# Mutating a nanobody against a DUF3567 protein

The target is a DUF3567 domain-containing protein from unclassified Betaproteobacteria.

Target sequence: MNVVFNSPYYQVLEYPEFNAFELVNHTRSTGALIQGEMASVLRANLQNLFAVDPTGEDVDEMIGGYEALMNLPVRYH

Starting nanobody, numbered sequentially rather than by an antibody scheme: QVQLVESGGGLVQAGGSLRLSCAASGFTFNNYLLYWYRQAPGKEREWVAAIHTESGATEYADSVKGRFTISRDNAKNTVYLQMNSLKPEDTAVYYCYVYKRRDYWGQGTQVTVSA

This is the structural model for those sequences.
């Protein structure tokens, strides 16, 4: 498990062995497990975005497009 | 600016099929997640299907898996929802949605499935 990004709005965790991402919406305390073809798309988009030294706002904008999928309750410690 | 226009709704008997269209304008249609949502009377709006416009990757709500298919035609800036084996509980206003710096919703198209 790798923490790829964390902001006041979103957290992105990568699970390489499962080809998966976990996306967390901090504002709603909800999340999503992104797998399969959608995970491959997200990985490519994140790789392209980080190659150009993005702002936190640029990353928030991209992850925001997935917000509708973040429907499961998340518990924090 | 960004505009989404749904069409293709109507009245259909249970077991029937219907194809919805969402025409998008005001932005380049590649590399976005577009969603279909629906809202039945007295219920909260719920997402139904999503497609990544460039790759074609899809996700579906459990209630529609195997019956609905989302697709796109990027040359026409259009996303489709093919609805098969329709049930009365699929009756709702269907909305197209995209996030691009803010939320954009279409005006909706009514689908009514009679028993």
């Amino acid at each position: 498990m790798n923490v790829v990004f964390n902001s006041p709005y979103y957290q992105v965790l990568e699970y390489p062995e499962f080809n998966a991402f976990e996306l967390v919406n901090h504002t709603r305390s909800t999340g999503a497990l992104i797998q399969g073809e959608m995970a491959s798309v997200l990985r490519a988009n994140l790789q392209n975005l980080f190659a150009v030294d993005p702002t936190g706002e640029d990353v928030d904008e991209m992850i925001g497009g997935y917000e509708a999928l973040m429907n499961l309750p998340v518990r924090y410690h | 600016q960004v505009q989404l226009v749904e069409s293709g709704g109507g009245l259909v008997q249970a077991g029937g099929s219907l194809r919805l269209s969402c025409a998008a304008s005001g932005f380049t249609f590649n590399n976005y997640l577009l969603y279909w949502y629906r809202q039945a009377p007295g219920k909260e709006r719920e997402w139904v299907a999503a497609i990544h416009t460039e790759s074609g990757a899809t996700e579906y709500a459990d209630s529609v898996k195997g019956r609905f298919t989302i697709s796109r035609d990027n040359a026409k800036n259009t996303v489709y929802l093919q609805m098969n084996s329709l049930k009365p509980e699929d009756t709702a206003v269907y909305y197209c949605y995209v996030y691009k710096r803010r939320d954009y919703w279409g005006q909706g198209t009514q689908v009514t499935v009679s028993a």

All structures and binding outcomes here are computed, not measured.

## Trial 1: Phe29Asp + Leu33Met + Tyr99Lys

In the binder's CDR1, Phe29 has no lasting target contact, while Leu33 rests against target Met38 and Tyr66. In CDR3, Tyr99 hydrogen-bonds to target Glu61 and covers Gly64 and Gly65. Do we keep or toss these mutations?

Prediction: Keep; binding improves, and this becomes the parent sequence.

Asp29 stays unengaged, Met33 adds contact with target Gly65, and Lys99 retains target Gly64 while forming a salt bridge to Glu67. That charge pair may outweigh the hydrogen bonds to target Glu61 lost from Tyr99 and the binder's Arg101 backbone, but no mutation is tested alone here.

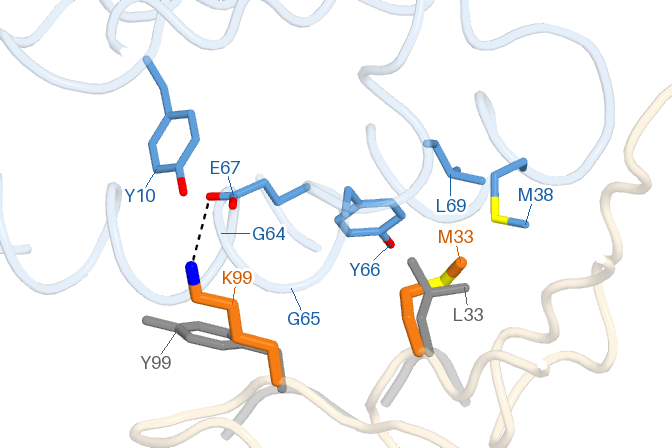
Tyr99Lys and Leu33Met, with old side chains in gray, new ones in orange, and target residues including Met38, Tyr66 and Glu67 in blue. Throughout, dashed lines are the polar contacts of just the one model drawn; the text follows the consensus of the predictions, so the two can differ.

## Trial 2: Tyr35Leu + Glu59Tyr + Lys99Leu

The binder's Tyr35, in CDR1, hydrogen-bonds to the backbone of target Gly65 and lies against Ala68 and Leu69. Glu59, in CDR2, touches target Leu69, and Lys99 pairs with target Glu67. How would you rate this combination?

Prediction: Very harmful, most likely.

The binder shifts. Leu35 meets target Ala68 and Leu72, Tyr59 meets target Met38, Leu69 and His77, and Leu99 meets target Glu67 and Ala68. Leucine can supply neither the hydrogen bond nor the salt bridge, and binder Asp29 now approaches the like-charged target Glu61; each could contribute.

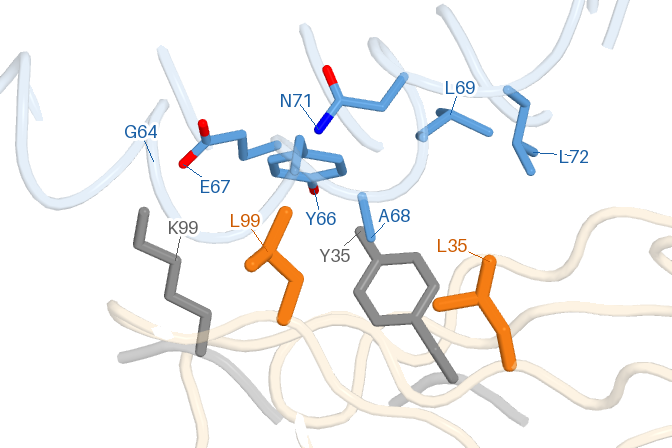
Tyr35Leu and Lys99Leu with target Glu67, Ala68 and Leu72.

## Trial 3: Glu59Tyr

Now only Glu59, beside target Leu69, changes. Where does this variant stand relative to the parent sequence?

Prediction: Far behind.

Tyr59 still touches target Leu69, while binder His52 gains a hydrogen bond to target Asn45 and binder Ser55 settles against target Val41. These contacts do not explain the loss.

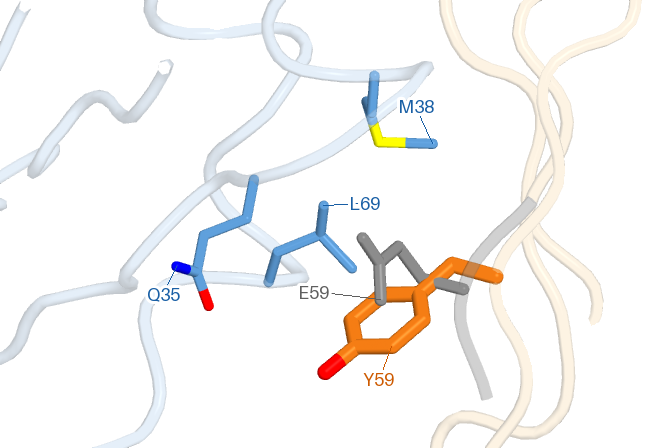
Glu59Tyr with target Gln35, Met38 and Leu69.

## Trial 4: Asn31Ser + Met33Ile + Arg101Asn

Binder Asn31 hydrogen-bonds to target Asn45, Met33 sits against target Met38, Gly65 and Tyr66, and Arg101 forms a salt bridge with target Glu61. Keep or toss?

Prediction: Toss; binding worsens sharply.

Ser31 and Asn101 only graze their partners, and Ile33 retains just target Tyr66. Shorter reach is a plausible cause, though the blame cannot be apportioned.

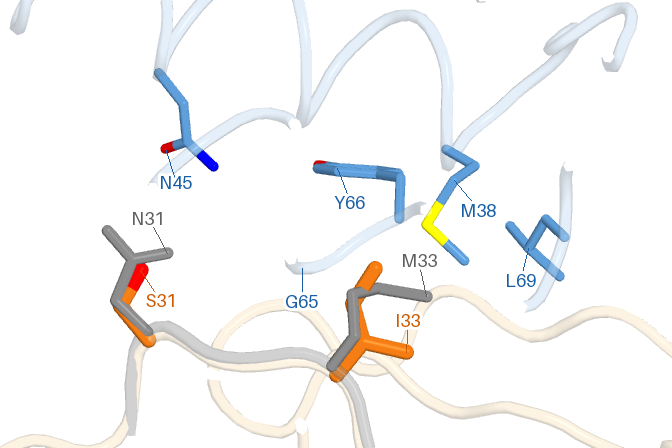
Met33Ile and Asn31Ser with target Met38, Asn45 and Tyr66.

## Trial 5: Tyr35Leu + Ser55Met + Thr58Phe

Tyr35 bonds to the target's Gly65 backbone. In CDR2, Ser55 brushes target Glu37 and Val41, and Thr58 brushes target Met38. How do these mutations rate?

Prediction: Severely harmful, most likely.

The binder cannot be placed reliably, leaving no new contacts to read. The missing tyrosine and the added bulk in CDR2 are both possible causes.

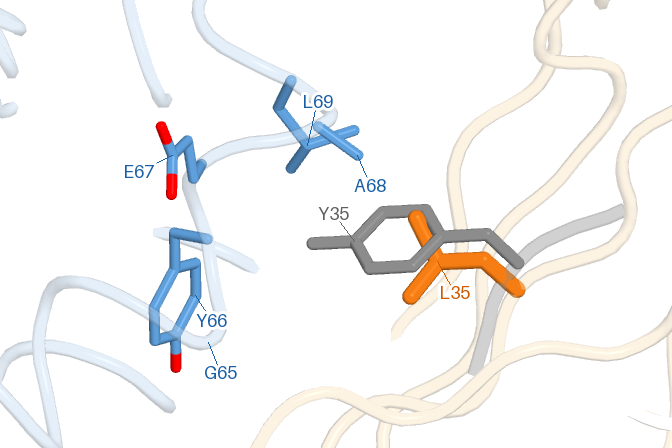
Tyr35Leu with target Gly65, Ala68 and Leu69.

## Trial 6: Asp103Lys

Asp103, in CDR3, makes no consistent contact with the target. Where does reversing its charge leave the binder?

Prediction: Ahead of the parent sequence, which it replaces.

Lys103 has no regular partner either, but binder Lys99 gains a hydrogen bond to target Tyr10. Removing a negative charge may suit the acidic surface around target Glu67, or help position the loop.

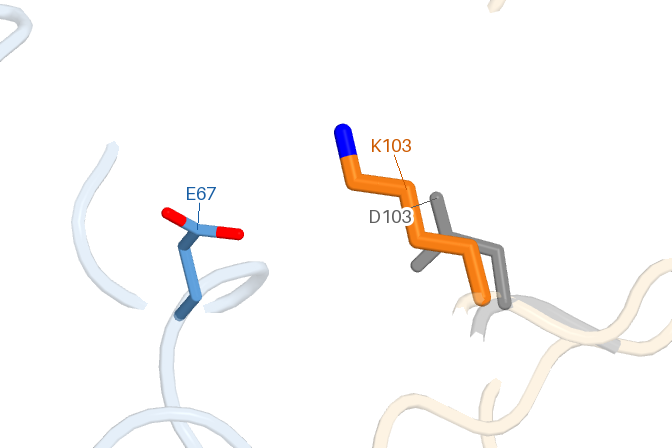
Asp103Lys with target Glu67.

## Trial 7: Met33Leu

Met33 contacts target Met38, Gly65 and Tyr66. Do we keep or toss a return to leucine?

Prediction: Either; binding is about the same. The parent sequence retains methionine.

Leu33 gives up target Gly65 but holds Met38 and Tyr66, apparently the hydrophobic contacts that matter. This suggests that the gain in Trial 1 owes little to Leu33Met.

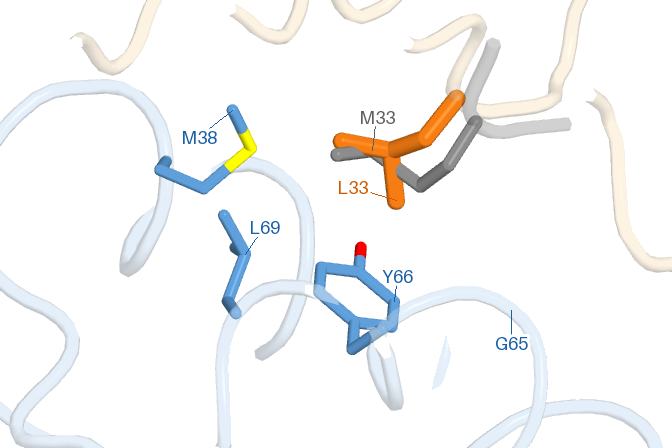
Met33Leu with target Met38, Gly65 and Tyr66.

## Trial 8: His52Asp + Lys99Ala + Arg101Gly

His52, in CDR2, leans on target Val41. Lys99 engages target Tyr10, Gly64 and Glu67, and Arg101 lies along target Glu61. What rating would you give this set?

Prediction: Very harmful, in all likelihood.

No dependable bound arrangement emerges. Removing positive charges while adding a negative one probably suits this acidic target poorly, and glycine may also loosen CDR3.

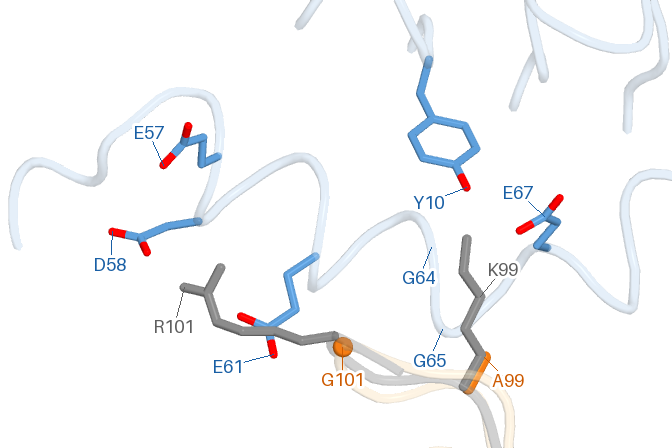
Lys99Ala and Arg101Gly with target Tyr10, Glu61 and Glu67.

## Trial 9: Lys99Leu

Lys99 hydrogen-bonds to target Tyr10, touches Gly64 and pairs with Glu67. Where does leucine here stand against the parent sequence?

Prediction: A long way behind.

Leu99 preserves the contact with target Gly64 but neither polar interaction. The value of lysine therefore seems to lie in its charged tip.

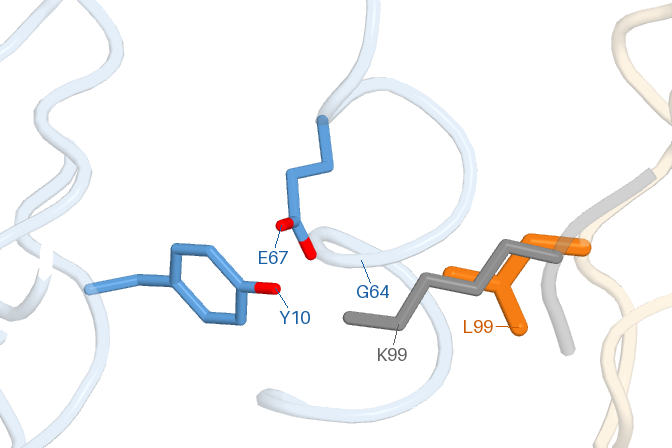
Lys99Leu with target Tyr10, Gly64 and Glu67.

## Trial 10: Met33Tyr + Tyr35Leu + Glu59Met

Between them, binder Met33, Tyr35 and Glu59 cover target Met38 and the helical residues Gly65, Tyr66, Ala68 and Leu69. Are these mutations ones to keep or toss?

Prediction: Toss; binding is much worse.

The modelled placement is too uncertain to assign contacts. A ring at position 33 might crowd the interface, but losing Tyr35 or Glu59 could be enough.

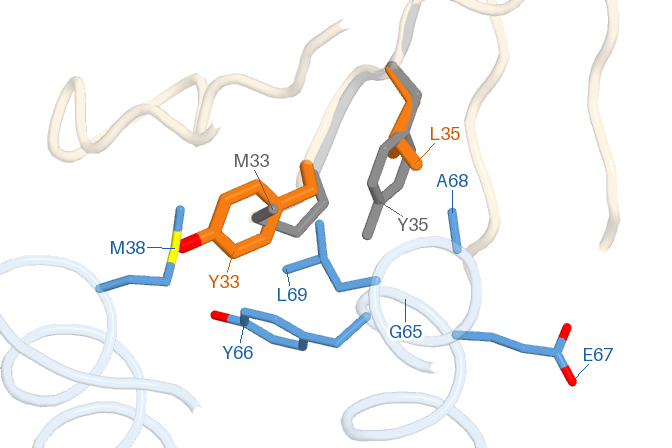
Met33Tyr and Tyr35Leu laid onto the parent's pose, with target Met38, Tyr66 and Ala68.

## Trial 11: Asn31Thr + Glu59Val + Lys103Tyr

Asn31 hydrogen-bonds to target Asn45, Glu59 touches target Leu69, and Lys103 has no stable partner. How would you rate replacing them?

Prediction: Harmful, most likely.

Thr31 lets go of target Asn45, which bonds to binder His52 instead, and binder Ser55 meets target Val41. Val59 keeps target Leu69, while Tyr103 skims target Glu67. The lost Asn31 bond or either lost charge could be responsible.

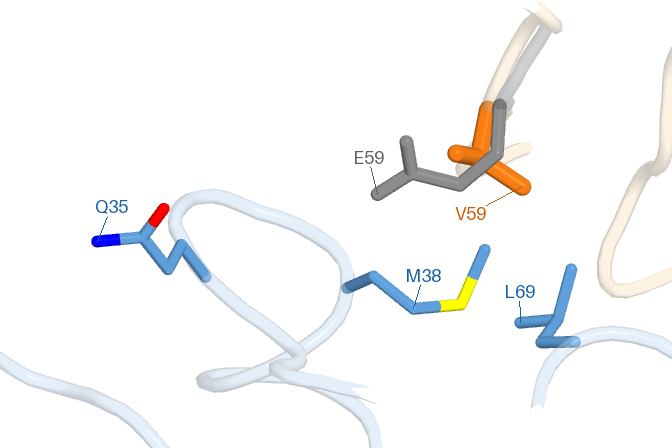
Glu59Val with target Gln35, Met38 and Leu69.

## Trial 12: Tyr35Leu

Tyr35, which bonds to the target's Gly65 backbone and covers Ala68 and Leu69, now changes alone. Where does the variant stand?

Prediction: Far behind the parent sequence.

Leu35 retains only target Ala68, and binder Met33 also loses target Gly65. Hydrophobicity alone seems insufficient: tyrosine offers both a broad ring and a hydroxyl that reaches the helix backbone. This mutation could account for much of the loss in Trials 2, 5 and 10.

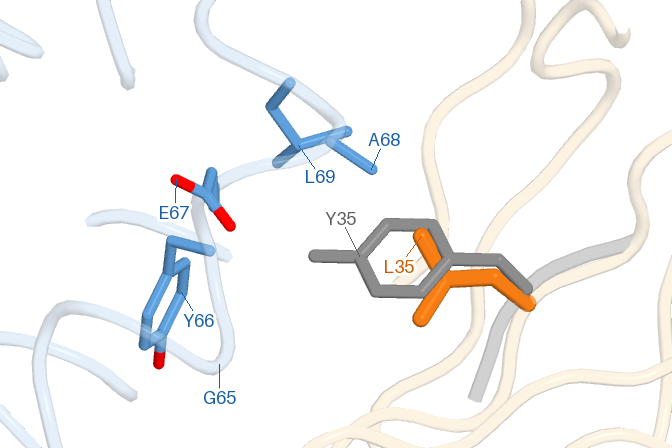
Tyr35Leu with target Gly65, Ala68 and Leu69.

## Trial 13: Met33Asp

Met33 nestles against target Met38, Gly65 and Tyr66. Keep or toss an aspartate in its place?

Prediction: Toss; binding falls steeply.

No convincing complex results. Since leucine is tolerated, the likely problem is burying a short, charged side chain against a hydrophobic patch.

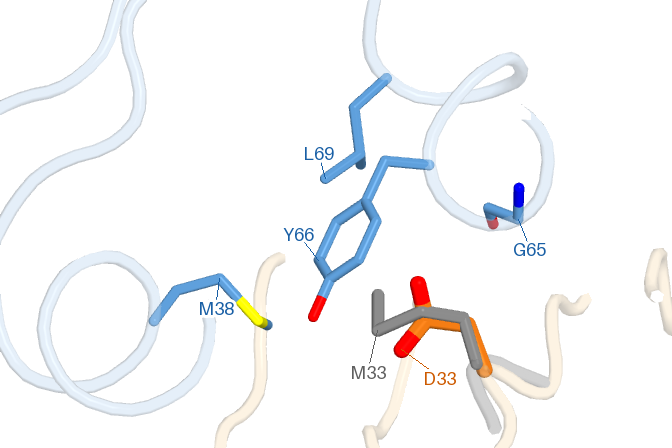
Met33Asp laid onto the parent's pose, with target Met38, Gly65 and Tyr66.

## Trial 14: Ala57Gln + Glu59Met + Lys100Tyr

Binder Ala57 fits against target Glu37 and Met38, Glu59 adjoins target Leu69, and Lys100 just reaches target Glu61. How does this combination rate?

Prediction: Most likely very harmful.

The binder's position becomes uncertain. Glutamine may be too large for alanine's space, but the other mutations prevent a firm conclusion.

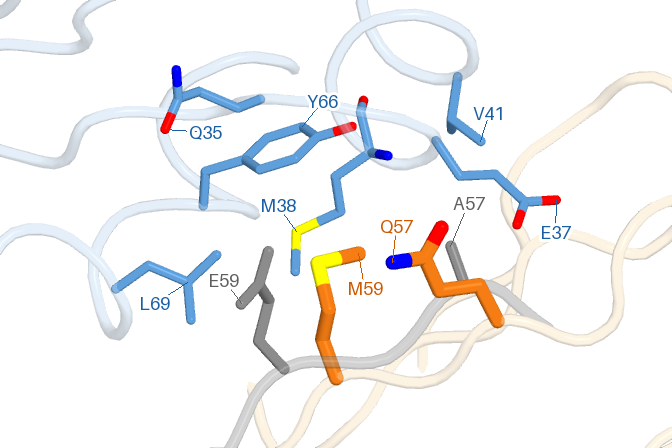
Ala57Gln and Glu59Met with target Glu37, Met38 and Leu69.

## Trial 15: Glu59Lys

Glu59 lies against target Leu69 and forms no salt bridge with the target. Where does a charge reversal put this variant?

Prediction: Far behind the parent sequence.

There is no trustworthy pose to explain why. With tyrosine also faring badly, glutamate may have a role beyond its visible contact. Added positive charge does not help everywhere, even against an acidic target.

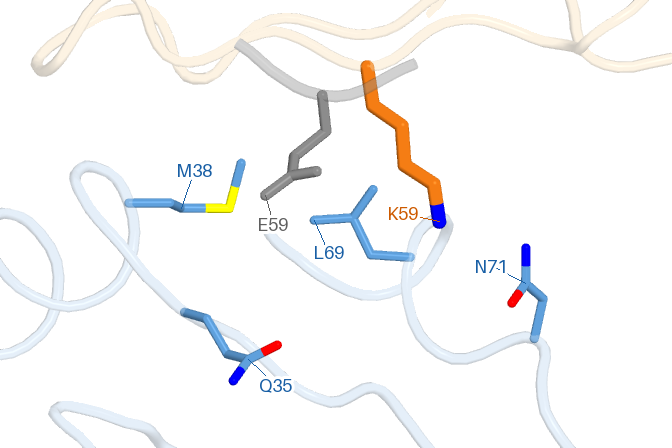
Glu59Lys with target Met38, Leu69 and Asn71.

## Trial 16: Thr53Val

Thr53, in CDR2, has no sustained target contact. Do we keep or toss swapping its hydroxyl for a methyl group?

Prediction: Keep; binding improves, and Val53 joins the parent sequence.

Valine also stays clear of the target, so contacts offer no explanation. It might help shape the loop that carries binder His52 and Ala57.

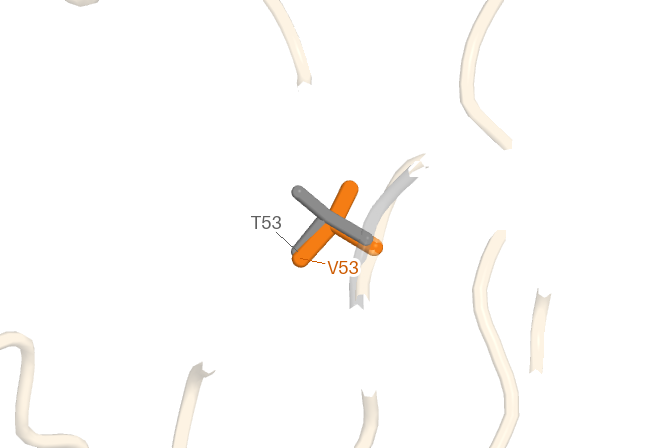
Thr53Val, with no target residue near enough to be drawn.

## Trial 17: Lys100Arg

Lys100, in CDR3, makes glancing contact with target Glu61. How would you rate arginine here?

Prediction: Neutral, most likely; the parent sequence keeps lysine.

Arg100 touches target Glu61 just as lightly. Preserving the charge at the interface's edge probably changes little.

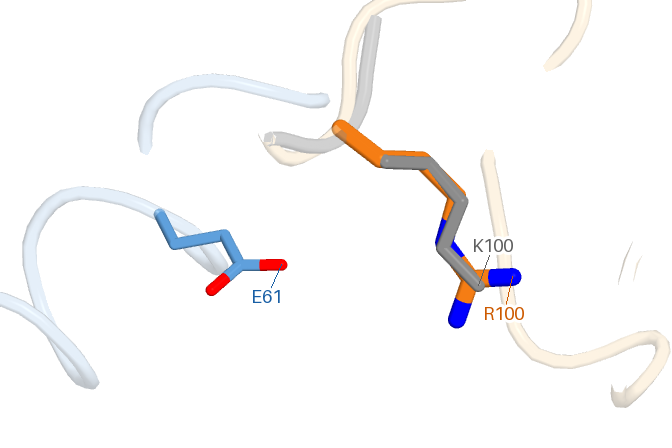
Lys100Arg with target Glu61.

## Trial 18: Tyr35Arg

Tyr35 spans target Ala68 and Leu69 and hydrogen-bonds to the Gly65 backbone. Where does arginine here stand relative to the parent sequence?

Prediction: A long way behind.

The binder finds no well-defined position. Arginine can donate hydrogen bonds but, like leucine, probably cannot reproduce the fit of a rigid ring tipped with a hydroxyl.

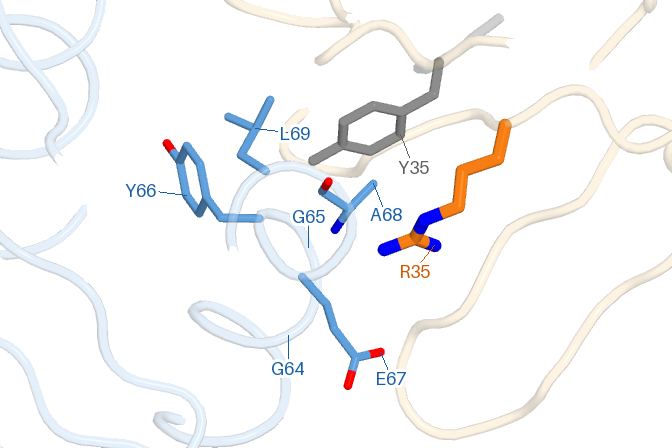
Tyr35Arg with target Gly65, Ala68 and Leu69.

## What this target wants from a binder

The best design carries Phe29Asp + Leu33Met + Thr53Val + Tyr99Lys + Asp103Lys and is predicted to bind far better than the starting nanobody.

Final sequence: QVQLVESGGGLVQAGGSLRLSCAASGFTDNNYMLYWYRQAPGKEREWVAAIHVESGATEYADSVKGRFTISRDNAKNTVYLQMNSLKPEDTAVYYCYVKKRRKYWGQGTQVTVSA

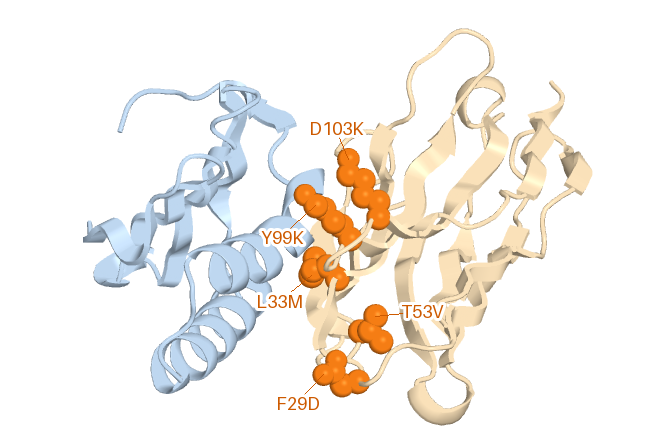
The final complex, with the target in pale blue, the binder in pale orange and side chains that differ from the start as orange spheres.

The predictions favor a binder centered on the target helix around Gly65 to Leu69. Binder position 35 calls for tyrosine, bonding to the target's Gly65 backbone and covering Ala68 and Leu69. Position 99 favors lysine, reaching target Glu67 and Tyr10. Position 33 takes methionine or leucine against target Met38 and Tyr66, and position 59 favors glutamate for reasons the contacts leave open.

Around this core, the binder's framework Tyr37 and Trp47 meet target Ala68 and Leu69, respectively. Binder Asn31, His52 and Ala57 engage the target's helical stretch from Glu37 to Asn45, and binder Arg101 rests on target Glu61; none of these is tested alone. Away from direct contact, the predictions favor valine at binder position 53 and lysine at 103, and accept lysine or arginine at 100.

They argue against leucine or arginine at 35, leucine at 99, aspartate at 33, and tyrosine or lysine at 59.